# Editing an antibody against a bacterial XRE family transcriptional regulator

The target, an XRE family transcriptional regulator: MKEWLKAQGISYRKLASSMGSSAATVCKKLNGETPWQQRDLLFFHDKFGLSSDFVLGISSDADREEVA

The starting antibody Fv (heavy chain H: and light chain L:, each numbered sequentially; unprefixed residues are the target's): VH: EVQLVESGGGLVQPGGSLRLSCAASGFTITDYEMHWVRQAPGKGLEWVAYIDPKFDDTYYADSVKGRFTISADTSKNTAYLQMNSLRAEDTAVYYCAREREYQPNQAGGIEYWGQGTLVTVSS VL: DIQMTQSPSSLSASVGDRVTITCRASQSIGPWVAWYQQKPGKAPKLLIYSASKLQSGVPSRFSGSRSGTDFTLTISSLQPEDFATYYCQQDYTVFLTFGQGTKVEIK

This is the structural model for those sequences.
Amino acid sequence: MKEWLKAQGISYRKLASSMGSSAATVCKKLNGETPWQQRDLLFFHDKFGLSSDFVLGISSDADREEVA
Amino acid sequence: EVQLVESGGGLVQPGGSLRLSCAASGFTITDYEMHWVRQAPGKGLEWVAYIDPKFDDTYYADSVKGRFTISADTSKNTAYLQMNSLRAEDTAVYYCAREREYQPNQAGGIEYWGQGTLVTVSS
Amino acid sequence: DIQMTQSPSSLSASVGDRVTITCRASQSIGPWVAWYQQKPGKAPKLLIYSASKLQSGVPSRFSGSRSGTDFTLTISSLQPEDFATYYCQQDYTVFLTFGQGTKVEIK
């Protein structure tokens, strides 16, 4: 997840701005120091099409799209 | 008063190295995203590198990746650009640049620019 | 990556004219566009951020707008001090990209 965001050019501050959060909080969540909340998972799904499994670190596959 | 003062530019041969400095005053660099942006003579603006000194987070343009290193010394309130393996196409005025303060749901934009320092890479 | 195609590359105008400069993003980038003014030998100066928000201290004759991936800088009544080169810039990612620039010259 953290490496995926870096490859996209999405800094902590840009991500925090989009999420309505602080950059420090985003940094802690990406480092595993603070757990992701349900609203965060919904944000990543809606904004980037990322699965909850990828955001939570259960899956390393970032290219999964929503399937009907 | 916010000021950014670049220094360290000059004439260097291809393959050489230079280190640029950006002394910041009127703000603390750990509070802001910082960039280096360059402009070749008579040409447009080209982004070079980014640092967030608070998180030690860095990004580079493909044209400089592996050759340039951006860093910050928070005790001196100064950002740096170490330029190695310089090429003729690196000839430009180099600007130190500070983004606008972070705001939710807003783009940043570069609010403050230094005066620029000229780097000439020539035989 | 994200390309910013700016047009025109130059224009000639008279004091008092309405000037429009456009910039097209190669992909959807939301409102994450800034506009800069640069005079010869000087650093760029921020005019507009977030596509349409006026930077503090910038005259109200400058405005920005967005329609999809098309972004516009407008000078409602050109002043002598407005003869300069203008750049758009995306900051949707930290891989900043600038338009090629538009030189506004006196007619």

All structures and binding outcomes here are computed predictions, not assay measurements.

## L:F95P

After L:F95P, is the binder predicted to attach better than its parent, the best design so far?

Result: No, it attaches less well in the prediction. L:Phe95, in CDR-L3, packs against Gln8 and Gly9, and with proline no reliable binding position emerges. Proline removes the aromatic ring and constrains the backbone, and either could matter.

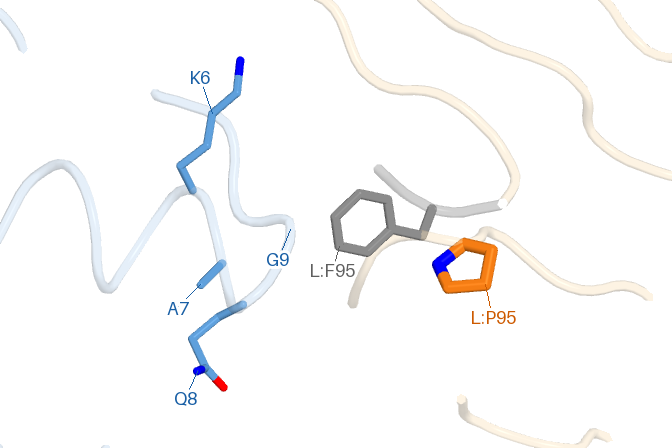
L:F95P near Gln8 and Gly9, with the old side chain gray, the new one orange and target residues blue. Each close-up shows one of several predicted models, with close polar atoms joined by dashes; the description keeps to bonds found in a majority of the models.

## H:E33Y/F55M

What does H:E33Y/F55M do to predicted affinity?

Result: It lowers it. In the parent, H:Glu33 of CDR-H1 hydrogen-bonds to Ser11 and lies against Arg13, while H:Phe55 of CDR-H2 covers Tyr12, Ala23, Ala24 and Cys27. The variant cannot be placed confidently, and the loss may come from either the acid or the ring.

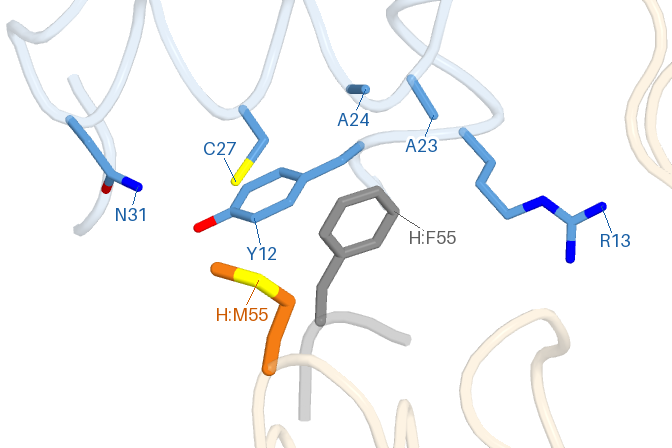
H:F55M beside Tyr12, Ala23, Ala24 and Cys27.

## H:T30Y/L:F95I

Is the H:T30Y/L:F95I variant expected to bind more tightly than the parent?

Result: No, predicted binding is weaker. H:Thr30, in CDR-H1, hydrogen-bonds to Arg13 through its backbone, which tyrosine could in principle do too. Isoleucine keeps L:95 hydrophobic but lacks a flat face for Gln8 and Gly9. The modelled complex is too uncertain to show which edit hurts.

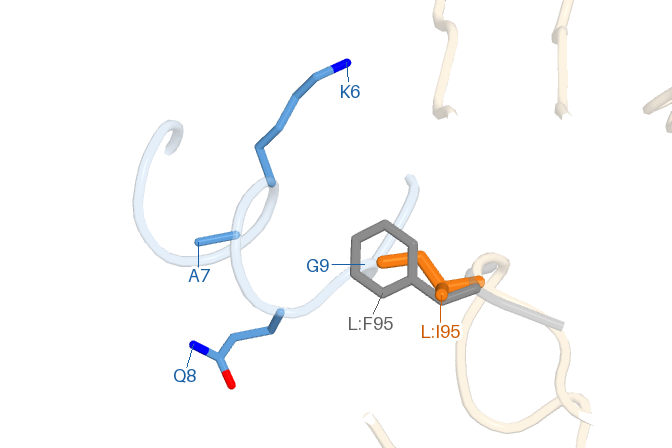
L:F95I near Gln8 and Gly9.

## H:F55L/Y102K

Would H:F55L/Y102K make a stronger or weaker binder in the model?

Result: Weaker, as modelled. Besides replacing the ring at H:55, it removes H:Tyr102 of CDR-H3, which packs on Ala16 and Ser17 and hydrogen-bonds to the backbones of Ala16 and Ser21. Lysine may be repelled by nearby Arg13 and Lys14, but the edits are untested separately and no dependable arrangement emerges.

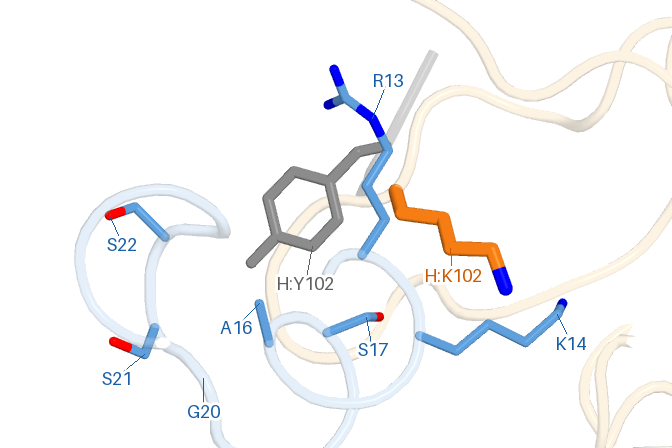
H:Y102K near Arg13, Lys14, Ala16 and Ser17.

## H:D57F

How does H:D57F change computed affinity?

Result: It probably lowers it. H:Asp57, in CDR-H2, forms a salt bridge with Lys6 and touches Tyr12. Phenylalanine cannot pair with a charge, a plausible reason why this variant finds no convincing fit.

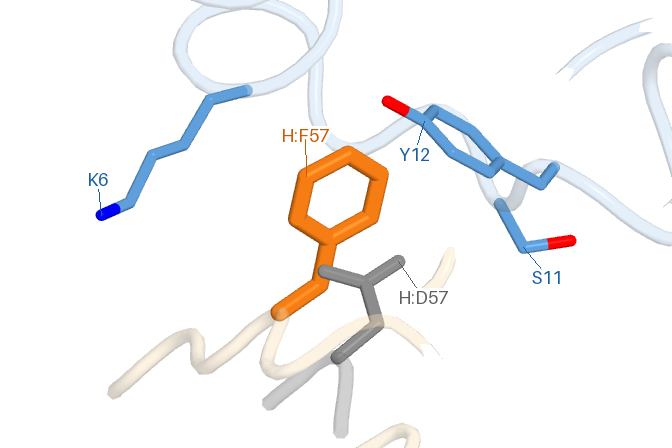
H:D57F beside Lys6 and Tyr12.

## H:I110V

Does the model have the binder attaching better after H:I110V?

Result: Yes, it is predicted to attach better, and this variant becomes the parent. Neither isoleucine nor the smaller valine makes steady contact with the target from this CDR-H3 position, so contacts do not explain the gain. An indirect effect on the loop's shape is possible.

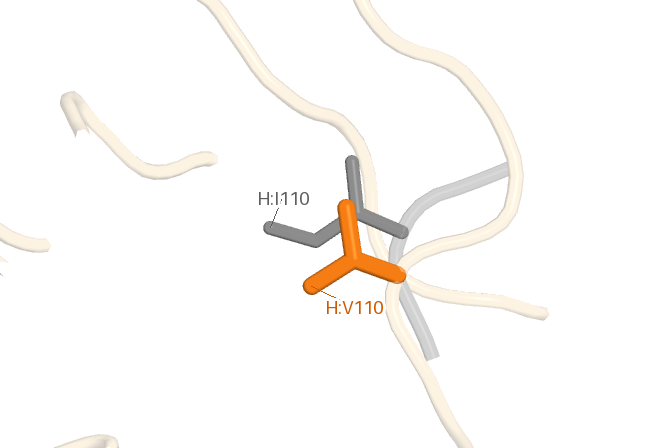
H:I110V, with no target residue close enough to be drawn.

## H:Y102F

What effect does H:Y102F have on predicted affinity?

Result: It lowers it. In the current parent, H:Tyr102 packs on Arg13, Lys14 and Ser17 and hydrogen-bonds to Lys14. Phenylalanine lies against Arg13, Ala16 and Ser17, losing Lys14 altogether. Only the hydroxyl is removed, so that group probably helps seat the ring.

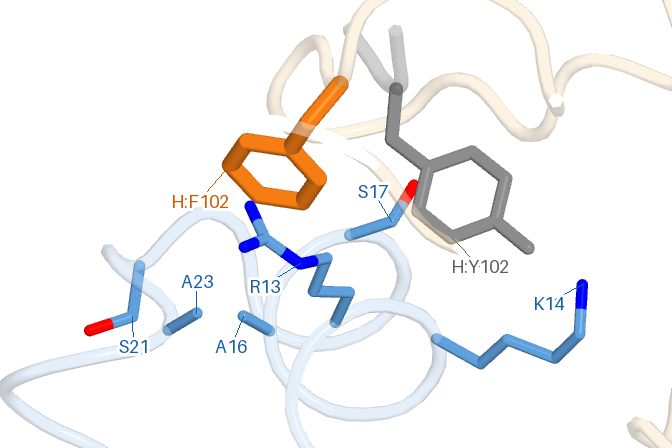
H:Y102F among Arg13, Lys14, Ala16 and Ser17.

## H:D52W/Y59H

Does the H:D52W/Y59H variant bind more tightly in the prediction?

Result: No, predicted binding is much weaker. In CDR-H2, H:Asp52 trades its salt bridge with Arg13 for tryptophan packing on Arg13 and Ala23, while H:His59 keeps tyrosine's contacts with Lys6 and Gly9.

H:Glu33 now pairs with Arg13 but lets go of Ser11, and the backbones of H:Thr30 and H:Asp31 lose their bonds to Arg13. This disturbance suggests a problem at H:52, though histidine may contribute.

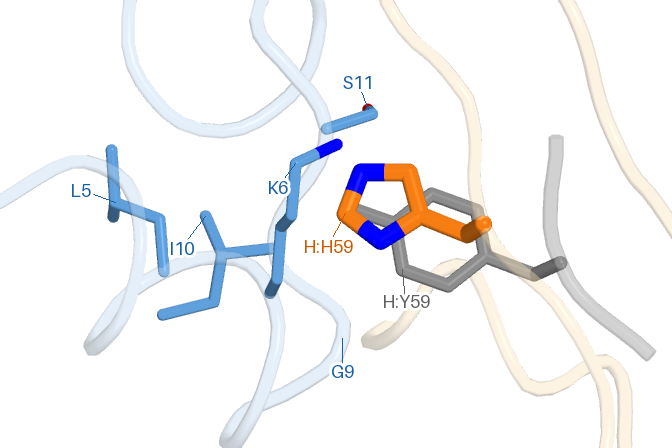
H:Y59H near Lys6, Gly9, Ile10 and Ser11.

## H:Y102N

With H:Y102N, should we expect a stronger or weaker binder?

Result: Weaker, by prediction. Asparagine touches only Arg13, giving up Lys14 and Ser17, and L:Asp91 and L:Val94 lose contacts with Lys14 too. Taken with the phenylalanine variant, this suggests that H:102 needs both the ring's reach and a polar tip.

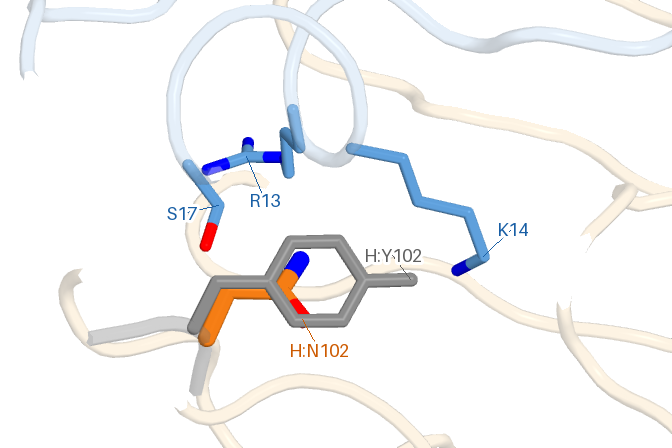
H:Y102N beside Arg13, Lys14 and Ser17.

## H:D52Y

How does H:D52Y alter modelled affinity?

Result: It probably lowers it, and by a lot. The carboxylate that pairs with Arg13 is gone, and the binder no longer settles in a trustworthy position. Like tryptophan, tyrosine is both bulky and uncharged, so crowding and the lost salt bridge are each plausible causes.

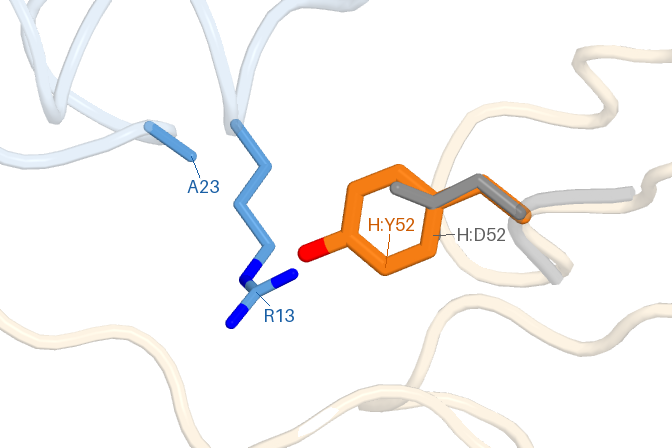
H:D52Y near Arg13 and Ala23.

## H:F55E

After H:F55E, is the binder expected to attach better?

Result: No, it is predicted to attach far less well. Glutamate keeps contact with Tyr12 but leaves Ala23, Ala24 and Cys27. Elsewhere, H:Thr30 loses its bond to Arg13, and H:Tyr102 shifts from Lys14 toward Ala16 and Ser21. This largely nonpolar patch appears to suit a ring much better than a charge.

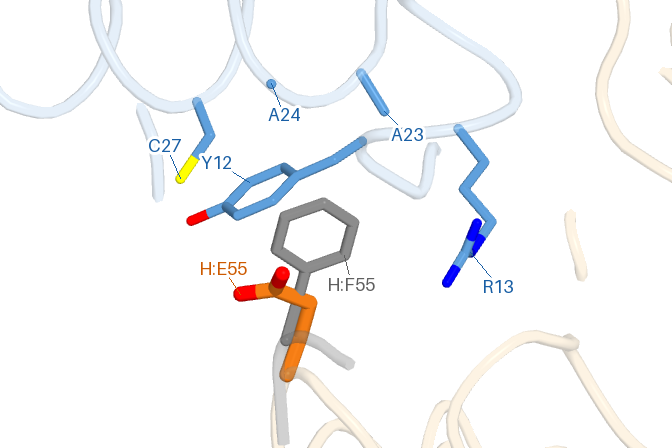
H:F55E beside Tyr12, Ala23, Ala24 and Cys27.

## H:Y59F

What does H:Y59F do to computed affinity?

Result: It lowers it. Phenylalanine keeps the packing on Lys6 and Gly9 and adds Ser11, which H:Tyr50 now touches too, but H:Asp31 loses its backbone bond to Arg13. The parent's H:Tyr59 shows no hydrogen bond to the target, so the contacts explain the hydroxyl's value only poorly.

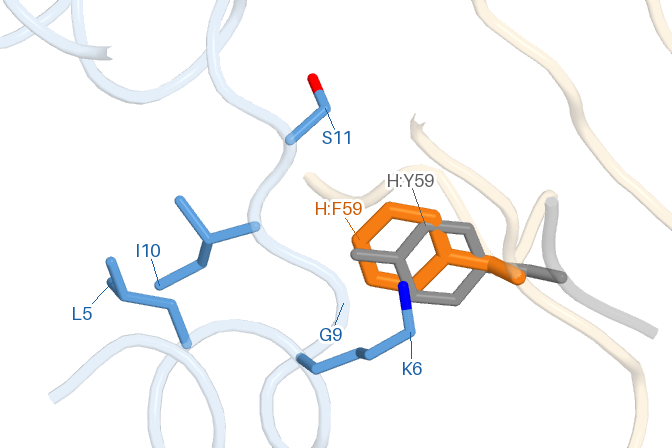
H:Y59F near Lys6, Gly9 and Ser11.

## H:D31N/Y59W

Is the H:D31N/Y59W variant predicted to bind more tightly than the parent?

Result: Yes, it binds more tightly in the model and becomes the parent. H:Asn31, in CDR-H1, keeps aspartate's backbone bond to Arg13. H:Trp59 extends the packing from Lys6 and Gly9 to Ile10 and Ser11 and hydrogen-bonds to the Lys6 backbone. The visible gains lie at H:59, but this pair alone cannot assign credit.

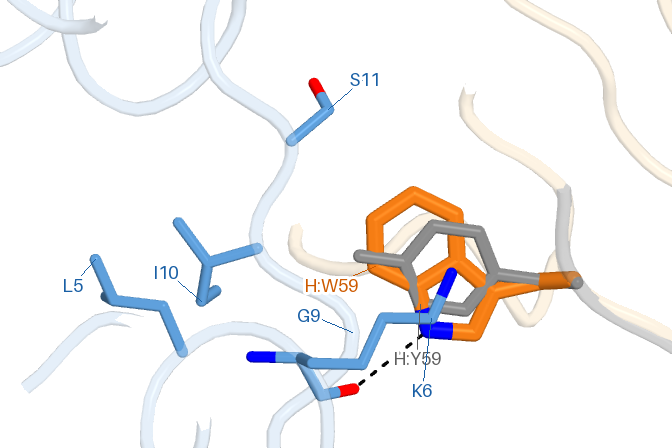
H:Y59W against Lys6, Gly9, Ile10 and Ser11.

## H:W59Y

Would H:W59Y give a stronger or weaker predicted binder?

Result: Weaker, as predicted. Tyrosine touches only Lys6 and Gly9 and loses the backbone hydrogen bond. Because H:Asn31 stays, this isolates a benefit of tryptophan, probably from its broad ring and its NH donor. The value of H:Asn31 itself remains unsettled.

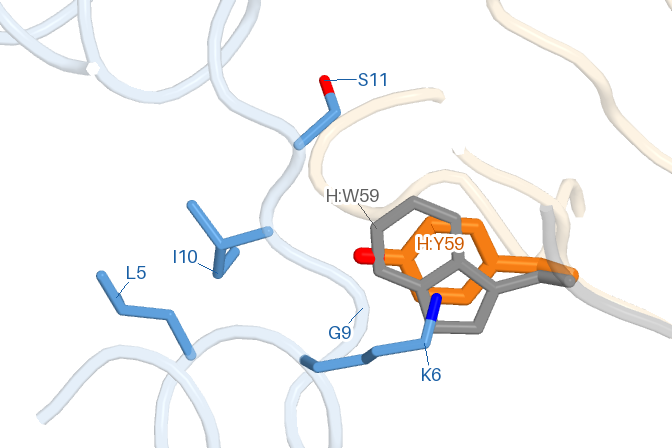
H:W59Y near Lys6, Gly9, Ile10 and Ser11.

## L:F95T

How does L:F95T change expected affinity?

Result: It probably lowers it. Threonine makes no lasting contact where phenylalanine rests on Gln8 and Gly9, and a new contact between L:Val94 and Ser11 does not compensate. Glycine leaves its backbone exposed, and a flat ring may cover it better than proline, isoleucine or threonine can.

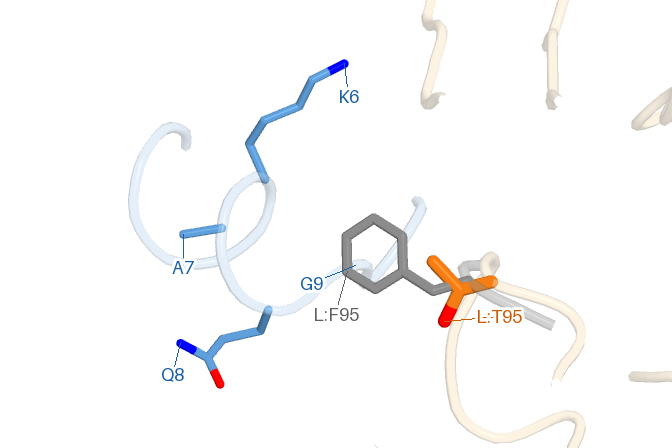
L:F95T near Gln8 and Gly9.

## H:N105Y

Does H:N105Y leave the binder better attached in the prediction?

Result: Yes, it is modelled as attaching better and becomes the parent. This CDR-H3 position keeps its backbone-to-backbone hydrogen bond with Ser17, while the ring adds packing on Ser18, Met19 and Gly20. The gain likely comes from covering this helix end without disturbing the existing bond.

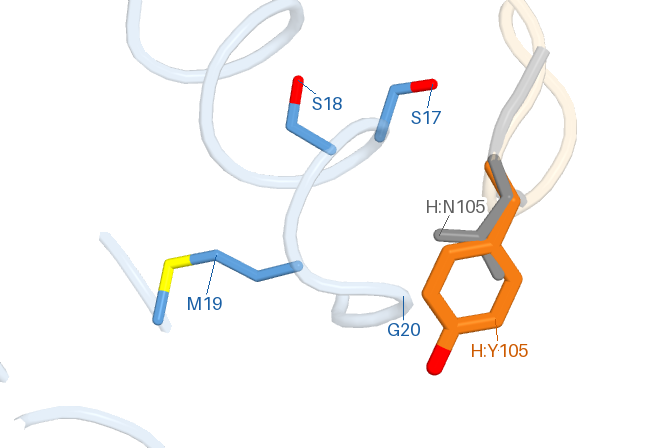
H:N105Y beside Ser17, Ser18, Met19 and Gly20.

## L:Y92F/T93S

What does L:Y92F/T93S do to modelled affinity?

Result: It lowers it. In CDR-L3, either ring at L:92 only grazes Lys14 and Phe48, and L:Ser93 packs on Gly9 as threonine does. These unchanged contacts explain neither the loss nor which edit causes it.

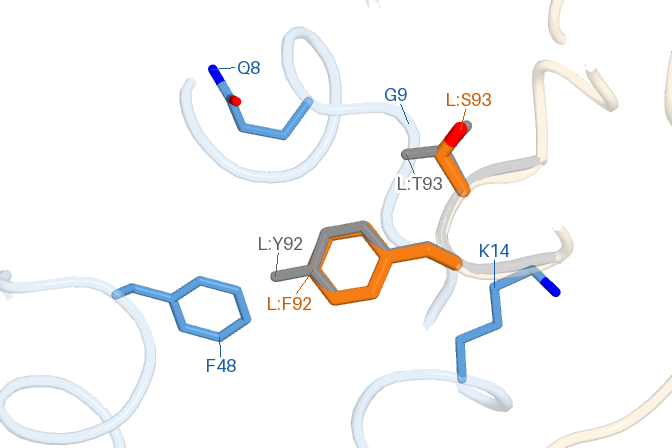
L:Y92F/T93S near Gln8, Gly9, Lys14 and Phe48.

## What the predictions favor

The best design carries H:D31N/Y59W/N105Y/I110V. It is predicted to bind far better than the start, with moderate confidence in the modelled interface.

Its sequence: VH: EVQLVESGGGLVQPGGSLRLSCAASGFTITNYEMHWVRQAPGKGLEWVAYIDPKFDDTWYADSVKGRFTISADTSKNTAYLQMNSLRAEDTAVYYCAREREYQPYQAGGVEYWGQGTLVTVSS VL: DIQMTQSPSSLSASVGDRVTITCRASQSIGPWVAWYQQKPGKAPKLLIYSASKLQSGVPSRFSGSRSGTDFTLTISSLQPEDFATYYCQQDYTVFLTFGQGTKVEIK

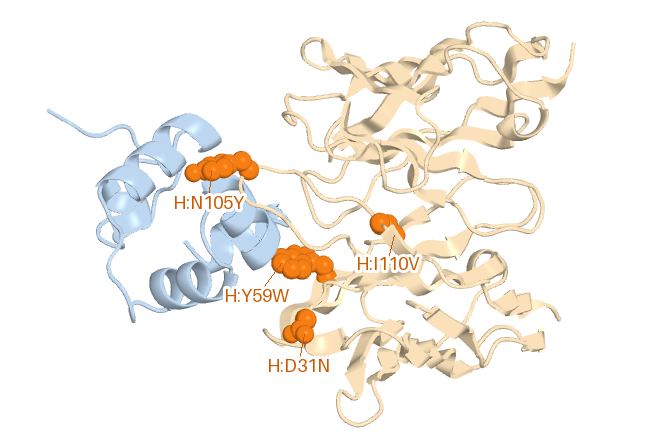
The final complex, with the target pale blue, the binder pale orange and side chains that differ from the start as orange spheres.

The predictions favor aromatic side chains across the site: tryptophan at H:59 over Lys6 and Gly9 to Ser11, phenylalanine at H:55 on Tyr12, Ala23 and Cys27, phenylalanine at L:95 on Gln8 and Gly9, and tyrosine at H:105 over Ser18 to Gly20. H:102 prefers tyrosine, with both ring and hydroxyl, beside Arg13, Lys14 and Ser17. Valine is favored at H:110 without touching the target.

The target's positive charges call for acidic partners. H:Asp52 pairs with Arg13, and in the final model H:Glu99 and L:Asp91 pair with Lys14, though neither of these two is varied. Backbone hydrogen bonds from the binder to Lys6, Gly9, Arg13, Lys14 and Ser17 complete the interface.

The predictions argue most strongly against a bulky aromatic at H:52 or an acid at H:55. They also disfavor phenylalanine at H:57, H:59 or H:102, and smaller side chains at H:102 or L:95. Added rings pay off in these models where they extend packing while keeping the polar bonds already in place.